# Design review of a minibinder against a Pseudonocardia TetR-family regulator

The target was a putative TetR-family transcriptional regulator from Pseudonocardia.

Target sequence: MALPTHRPGPHRTPGRPPDPEREAAILDAALEVLAEVGYDRLTVSAVHRRAHASAKTVYRRWSGKEELMTAALQHAVTRSTPDEVPDTGTLRGDLIATLHRPGSAPTRNLAHGLLAVAAGSGELGALALELLRSQEARSMKVVLARASERGETGAGLDPMLVADVARGMSLQHLLLTDEPADAEFVETLVDRVLLPVIRADVAPNV

Starting binder sequence: MSRLLRRLRRIGRDRLNKLARVLARIFRDIIDKLEKYDGENFRDVIELLLEAFYDAVQVVLRRDDRS

Here is the predicted structure of the unmutated complex.
Amino acid sequence: MALPTHRPGPHRTPGRPPDPEREAAILDAALEVLAEVGYDRLTVSAVHRRAHASAKTVYRRWSGKEELMTAALQHAVTRSTPDEVPDTGTLRGDLIATLHRPGSAPTRNLAHGLLAVAAGSGELGALALELLRSQEARSMKVVLARASERGETGAGLDPMLVADVARGMSLQHLLLTDEPADAEFVETLVDRVLLPVIRADVAPNV
Amino acid sequence: MSRLLRRLRRIGRDRLNKLARVLARIFRDIIDKLEKYDGENFRDVIELLLEAFYDAVQVVLRRDDRS
Repeated sequence: MALPTHRPGPHRTPGRPPDPEREAAILDAALEVLAEVGYDRLTVSAVHRRAHASAKTVYRRWSGKEELMTAALQHAVTRSTPDEVPDTGTLRGDLIATLHRPGSAPTRNLAHGLLAVAAGSGELGALALELLRSQEARSMKVVLARASERGETGAGLDPMLVADVARGMSLQHLLLTDEPADAEFVETLVDRVLLPVIRADVAPNV
Repeated sequence: MSRLLRRLRRIGRDRLNKLARVLARIFRDIIDKLEKYDGENFRDVIELLLEAFYDAVQVVLRRDDRS
């Protein structure tokens, strides 16, 4: 019975789920629409319908297509950046575990959509390019530092370069096969591509 | 580096779509960094990346032609 006669501030909650979950669903829907139709044909209407949200809800948070998609790509970067760094006790095991994470790479259709966006300019293009490039640089830094302490590395290779090499090979695989990298591909990538250069006892030319 | 440029020239500048240009930018950045190192292992990896680049470009050109 003690209904508050007045409430502080503008909070007039409708008794629905938290806004962060609804916001994430709208941003995920934007990525799905991007993958299906590309950026040029993407509309805010298609996104809010996919997300089962009203147009008012979406426009209250994002003023238009570009701002909505910028938020969606920022959301995707955050979701693709792993918090956990594998520690299997060996360089080879750590590389395989790092690179065989499900959900760390875009789907084939999203990758095509991102390529088209990355061809543009501005923040949106830069975010698309970031998603196409490796999100494993931090993990790779930790993995290589541990391997160096164990004597498993050569003269030291830039962890960011190792991550970028892996992504270049994985992107090609994704575009050709429409499947995430399976264990066989990752093992071949590690054994044939990454280990030979990580273990090389050479310094960069200056 | 010169091999990447040669492959790009075989494709032809007028037919290289915007998606293929993004791929070229990504792969060139990687290969340029690897070329700072001496050794057969680095040369072998560069060749694998050039093959990966060429294959990826062919995929994006075929998808563009479908439209």

All structures and effects on binding described here were computed, and none was measured.

1. I26A/V59I changed two hydrophobic residues of the binder. Ile26, in its second helix, lay against the target's Leu129, and Val59, in its third, against Leu175 and Leu176. The variant was predicted to hold the target far more loosely than the starting sequence, which remained the working design. No reliable complex emerged. Alanine probably fell short of the target's Leu129, although the added bulk at 59 may also have mattered.

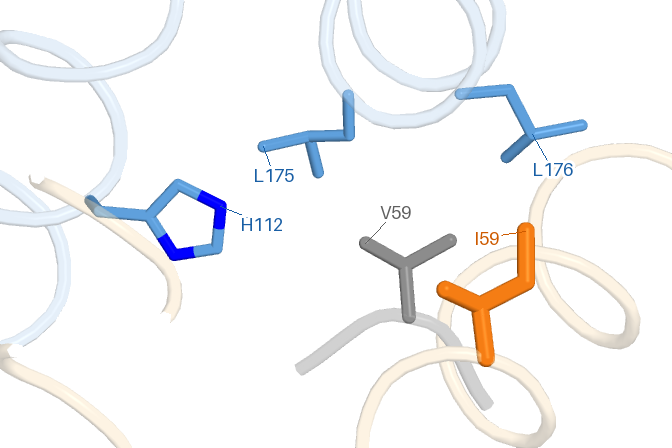
V59I laid onto the earlier pose near the target's His112, Leu175 and Leu176, with the old side chain gray, the new one orange and target residues blue. These views use one predicted model apiece and draw its polar contacts as dashes; some don't hold up in repeat predictions, and the text doesn't count them.

2. F27Y/V59E altered the binder's Phe27, which rested on the target's Gly168, and Val59, beside the target's Leu175 and Leu176. The predicted interface was far worse than that of the working design, and the binder's placement was uncertain. Glycine leaves room for a ring to lie close against a helix, and a hydroxyl may have been hard to bury there. Its effect could not be separated from that of the glutamate.

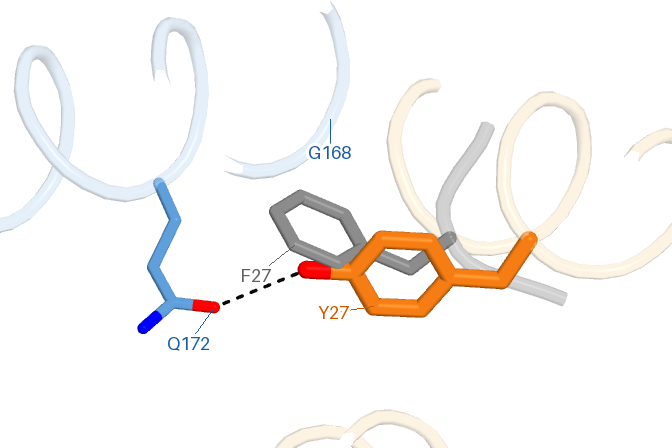
F27Y with the target's Gly168 and Gln172.

3. L23S/D29T/V45Y/R63N touched both binding helices. The binder's Leu23 had met the target's Leu115 and Leu175, Asp29 had formed a salt bridge to Arg133, Val45 had sat on Val193 and Val197, and Arg63 had hydrogen-bonded to His112. The variant was predicted to perform far worse than the working design, with no dependable binding mode. Lost hydrophobic cover, lost polar partners and crowding by tyrosine were all plausible causes.

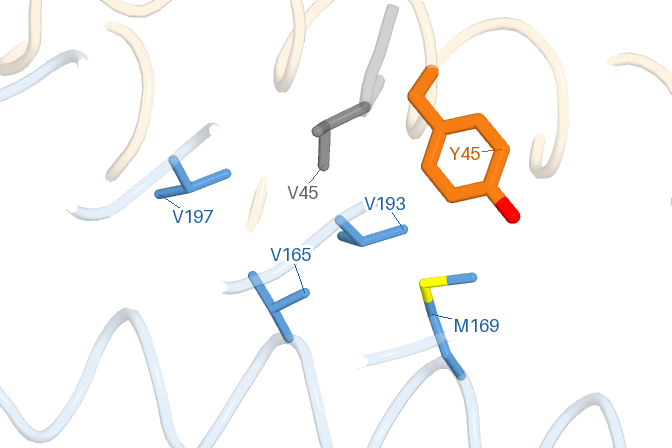
V45Y among the target's Val165, Met169, Val193 and Val197.

4. D38G/F42G/V57I/V59E was examined next. The binder's Asp38 had hydrogen-bonded to the target's Asn205, Phe42 had nestled among Leu157, Val197, Ala200 and Val202, and Val59 had met Leu175 and Leu176. Binder Val57 had no lasting contact. Predicted binding was greatly diminished, and the complex was poorly defined. Glycine at 42 probably both emptied a hydrophobic site and loosened the start of the third helix, though no change was isolated.

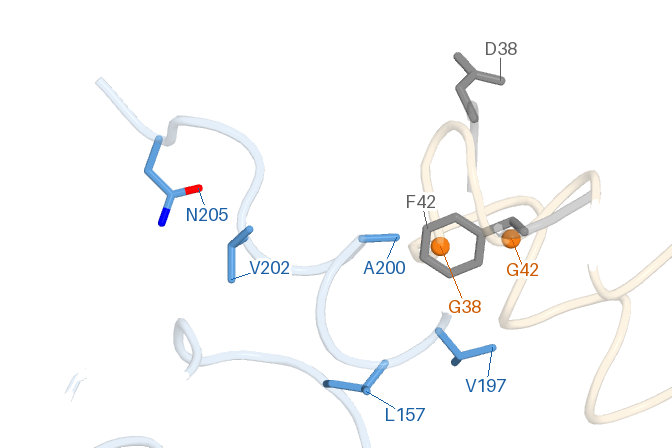
F42G and D38G with the target's Leu157, Val197, Ala200, Val202 and Asn205.

5. L34D/K36R changed the end of the binder's second helix. Leu34 had covered the target's Leu161 and Val165, while Lys36 had hydrogen-bonded through its backbone to the target's Asn205. The variant was expected to grip far more loosely than the working design, and it could not be placed reliably. Arginine can offer the same backbone bonds, so the likelier cost was a carboxylate set against two nonpolar side chains.

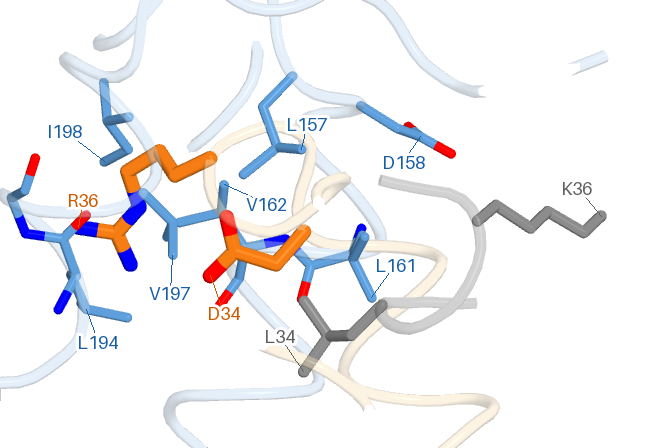
K36R and L34D laid onto the earlier pose, with target residues including Leu157, Leu161, Val162 and Val197.

6. A52H/Q58M changed the binder's third helix, where Ala52 touched the target's Met169 and Gln172 and Gln58 had no persistent partner. The predicted interface was far better than that of the working design, and both changes were carried forward. His52 kept alanine's partners, and Met58 made no lasting contact. Elsewhere, binder Phe27 gained the target's Gln172 and Phe53 gained Gly168 and Met169, while Val59 lost Leu175. The helices may have seated better around the two rings, but the contacts did not show which change was responsible.

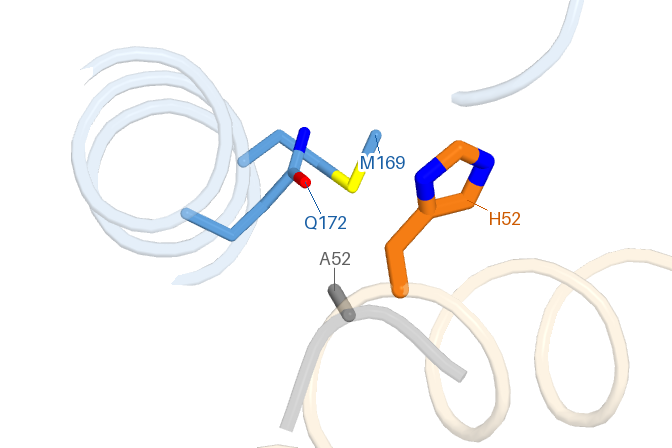
A52H beside the target's Met169 and Gln172.

7. G39S/E40D/L49K/R63E included two binder residues without regular contacts, Gly39 and Glu40. Leu49 had lain on the target's Val165 and Met169, and Arg63 had hydrogen-bonded to His112 near the target's Arg108. In the prediction this variant performed far worse than the working design and found no convincing position. A lysine charge on a hydrophobic patch was one likely penalty, and losing the arginine may have been another.

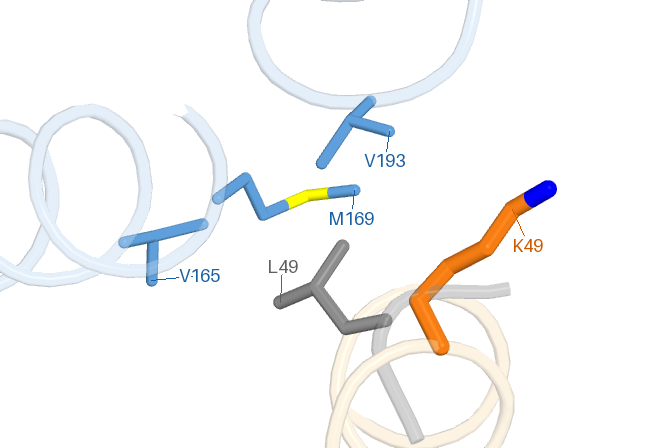
L49K with the target's Val165, Met169 and Val193.

8. I30V/E40Y/L48F/A56L shortened one binder side chain and enlarged three. Ile30 had met the target's Asp164 and Val165, Leu48 had grazed Arg192 and Val193, and Ala56 had sat against Gln172, Leu175 and Leu176. Binder Glu40 had no steady partner. Modelled binding fell sharply, leaving no trustworthy complex. Alanine often marks a close approach between helices, so leucine at 56 may have wedged them apart, although the other changes remained suspects.

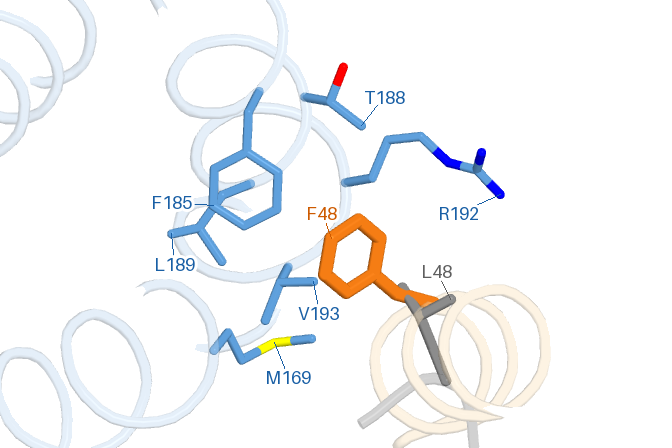
L48F near the target's Met169, Phe185, Leu189, Arg192 and Val193.

9. L19A/F27R/L49M/F53L replaced four nonpolar binder residues. Leu19 had touched the target's Leu115 and Ala116, and Leu49 its Val165 and Met169. Binder Phe27 and Phe53 had shared the target's Gly168 and Gln172, also reaching Leu171 and Met169 respectively. The predicted hold was far looser than that of the working design, with no clear docking arrangement. Removing both rings and introducing a charge probably disrupted the middle of the interface.

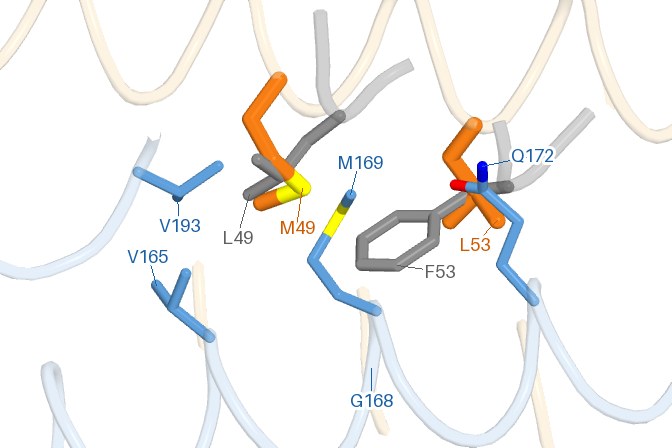
L49M and F53L with the target's Val165, Gly168, Met169, Gln172 and Val193.

10. K18R/F42R/V45M/L49M changed the binder's Lys18, which touched the target's Ala119, and three residues along one face of the third helix. Phe42 had occupied the target's Leu157, Val197, Ala200 and Val202 site, Val45 had met Val197, and Leu49 had met Val165 and Met169. The computed interface was much poorer than that of the working design, and its geometry was unreliable. Arginine seemed ill suited to the nonpolar site at 42, and the flexible methionines may have added to the cost.

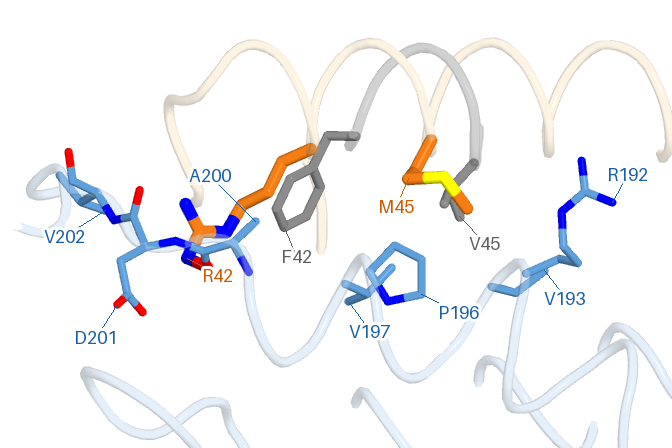
V45M and F42R near the target's Val193, Pro196, Val197, Ala200 and Val202.

11. V22F/V59E replaced two binder valines. Val22 had fitted against the target's Leu115, Ala118 and Ala119, whereas Val59 by now only brushed Arg108, Leu175 and Leu176. The variant was predicted to perform far worse than the working design, although it still adopted a defined position. Phe22 kept valine's partners and added the target's Leu129, and Glu59 lay on Leu176. However, binder Ile26 lost the target's Leu132, and Phe27 lost Gln172. The larger ring may have propped the second helix away from the surface.

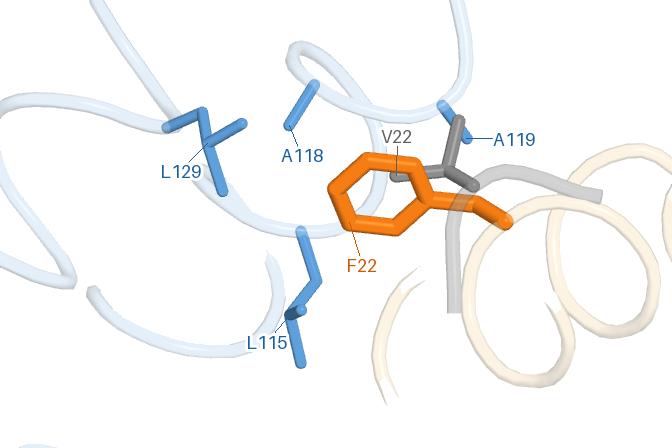
V22F with the target's Leu115, Ala118, Ala119 and Leu129.

12. Y37W/E40Y/V45I/L49Y enlarged four binder residues. Tyr37, in the loop between the binding helices, had rested on the target's Leu157 and Leu161, Val45 on Val197, and Leu49 on Val165 and Met169. Binder Glu40 had no regular contact. The changes greatly weakened predicted binding, and no credible complex formed. The combined bulk may have overfilled this end of the interface.

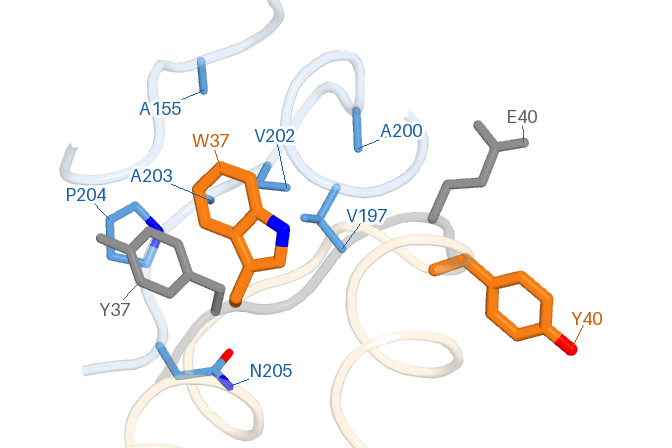
Y37W and E40Y laid onto the earlier pose near the target's Ala155, Val197, Val202, Pro204 and Asn205.

13. I30S/D38Q/F42W/L48F altered two well-engaged binder residues and two marginal ones. Ile30 had met the target's Asp164 and Val165, and Phe42 its Leu157, Val197, Ala200 and Val202. Binder Asp38 had just reached the target's Val202, and Leu48 had skimmed Arg192 and Val193. The variant was modelled as holding on far more loosely than the working design, without a settled position. Serine probably left the target's Val165 poorly covered, and either larger ring may have fitted badly.

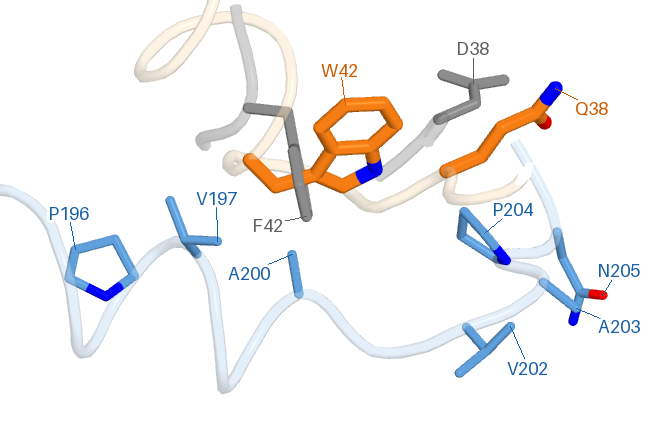
F42W and D38Q with the target's Pro196, Val197, Ala200, Val202 and Asn205.

14. Y37I/E40V changed the binder's Tyr37, which lay on the target's Leu157 and Leu161, and Glu40, which had no lasting partner. The predicted interface was far worse than that of the working design, and the binding mode was unresolved. Isoleucine may have lacked the reach of the flat ring. Alternatively, valine, which favors helices less than glutamate, may have unsettled the start of the third helix.

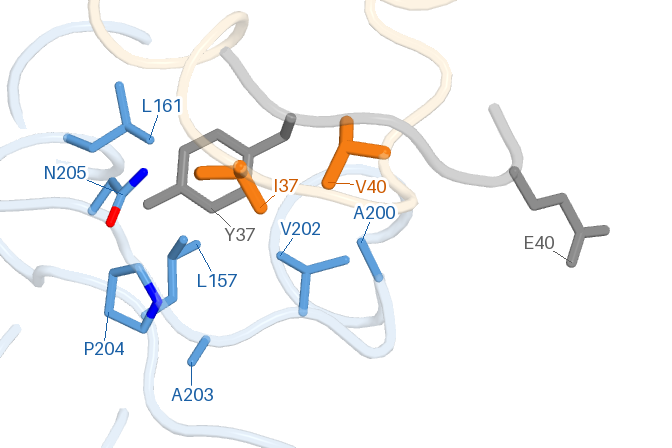
Y37I and E40V near the target's Leu157, Leu161, Val202 and Pro204.

15. L48I/R63E changed the binder's Leu48, in light contact with the target's Arg192 and Val193, and Arg63, which lay against and hydrogen-bonded to the target's His112 despite the like charge of nearby Arg108. The variant was expected to perform far worse than the working design and gave no dependable complex. The contact with the target's His112 may have been worth more than relief of the repulsion, though branching at 48 could also have hurt.

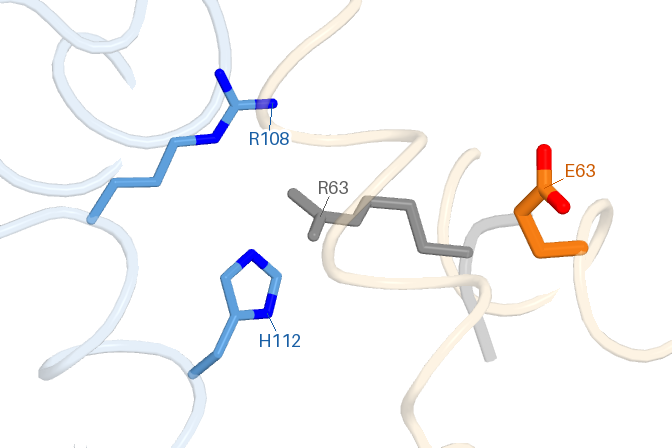
R63E laid onto the earlier pose beside the target's Arg108 and His112.

16. L16D/K33R/H52A/V59E included a return to the binder's original alanine at 52, where histidine had touched the target's Met169 and Gln172. Binder Leu16 had no steady contact, Lys33 lay on the target's Leu161 near Arg133, and Val59 brushed Arg108, Leu175 and Leu176. Predicted binding was enhanced, and this variant became the working design. Arg33 kept the target's Leu161 and formed a salt bridge to Asp164, a plausible source of the gain that was not isolated. Ala52 kept both partners, Glu59 lay on the target's Leu176, and Asp16 made no lasting contact. Binder Leu48 also settled onto the target's Met169 and Val193. Histidine at 52 thus appeared dispensable, and tolerance of Glu59 here suggested that its companion changes had driven the losses in variants 2, 4 and 11.

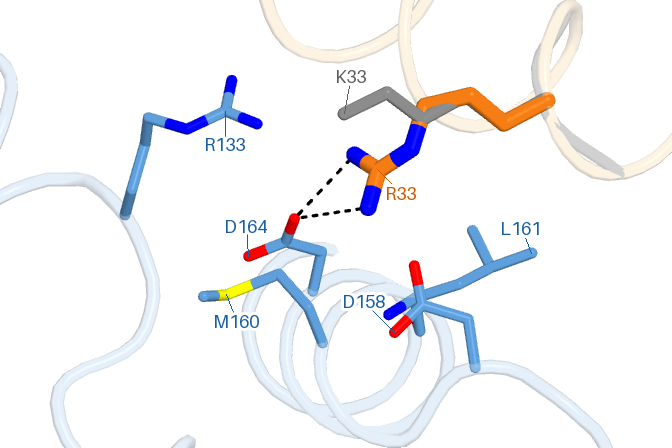
K33R with the target's Arg133, Asp158, Met160, Leu161 and Asp164.

17. R33K/K36I/F42Q/A56N changed four contacting binder residues. Arg33 had bridged to the target's Asp164 and touched Leu161, and Lys36 had shared a backbone hydrogen bond with Asn205. Binder Phe42 had filled the target's Leu157, Val197, Ala200 and Val202 site, and Ala56 had met Gln172 and Leu176. The predicted grip was far looser than that of the working design, with no reliable placement. Lysine at 33 had served in earlier working designs, so polar amides at 42 and 56 were likelier causes.

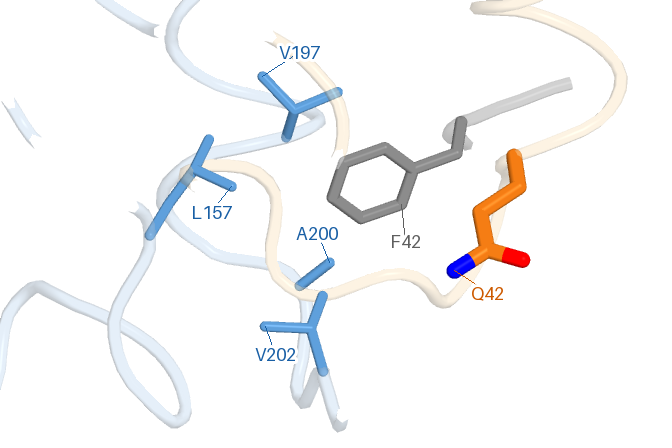
F42Q laid onto the earlier pose among the target's Leu157, Val197, Ala200 and Val202.

18. R33D/F42T changed the binder's Arg33, salt-bridged to the target's Asp164 and close to Arg133, and Phe42, seated among the target's Leu157, Val197, Ala200 and Val202. The computed interface was worse than that of the working design, though still well defined. Asp33 retained the target's Leu161 but lost the bridge, and Thr42 only grazed Val197 and Val202. Binder Tyr37 gained the target's Leu161, while Leu48 lost Val193. The missing ion pair and the underfilled site probably both contributed.

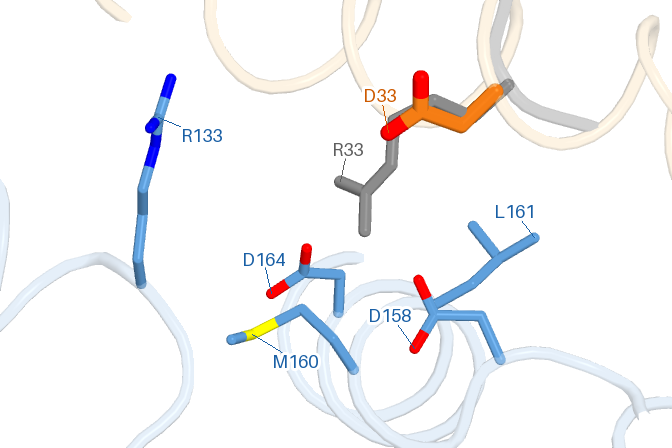
R33D with the target's Arg133, Asp158, Met160, Leu161 and Asp164.

The best design was variant 16, which differed from the start by L16D/K33R/Q58M/V59E. It was predicted to bind far better than the starting binder, with a confidently modelled interface.

Final binder sequence: MSRLLRRLRRIGRDRDNKLARVLARIFRDIIDRLEKYDGENFRDVIELLLEAFYDAVMEVLRRDDRS

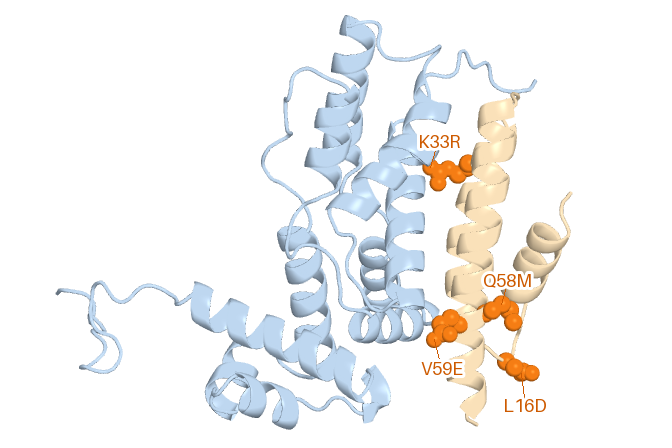
The whole final complex, with the target pale blue, the binder pale orange and side chains that differ from the start as orange spheres.

The predictions favored two binder helices presenting a continuous, closely fitted nonpolar face, although every variant combined changes, so single-position preferences remained inferences. Binder Leu19, Val22, Leu23 and Ile26 supplied aliphatic cover around the target's Leu115 and Leu129. Phe27 and Phe53 lay over the target's Gly168 and Gln172, with a small alanine nearby at binder position 56. Ile30, Leu34, Val45, Leu48 and Leu49 covered the target's Leu161, Val165, Met169, Val193 and Val197. Binder Tyr37 and Phe42 brought aromatic rings to the target's Leu157, with Phe42 also reaching Val197, Ala200 and Val202.

At the rim, the predictions favored binder Asp29 opposite the target's Arg133, Arg33 opposite Asp164, and Arg63 against His112. Binder position 52 accepted alanine or histidine, and 59 accepted glutamate. Met58 was present in both improved designs, but no direct contact explained a benefit. The predictions disfavored variants that put charged or polar groups into the nonpolar face, shortened its side chains, added bulk at snug positions such as 22 and 56, or replaced the binder's Phe42 or Arg63.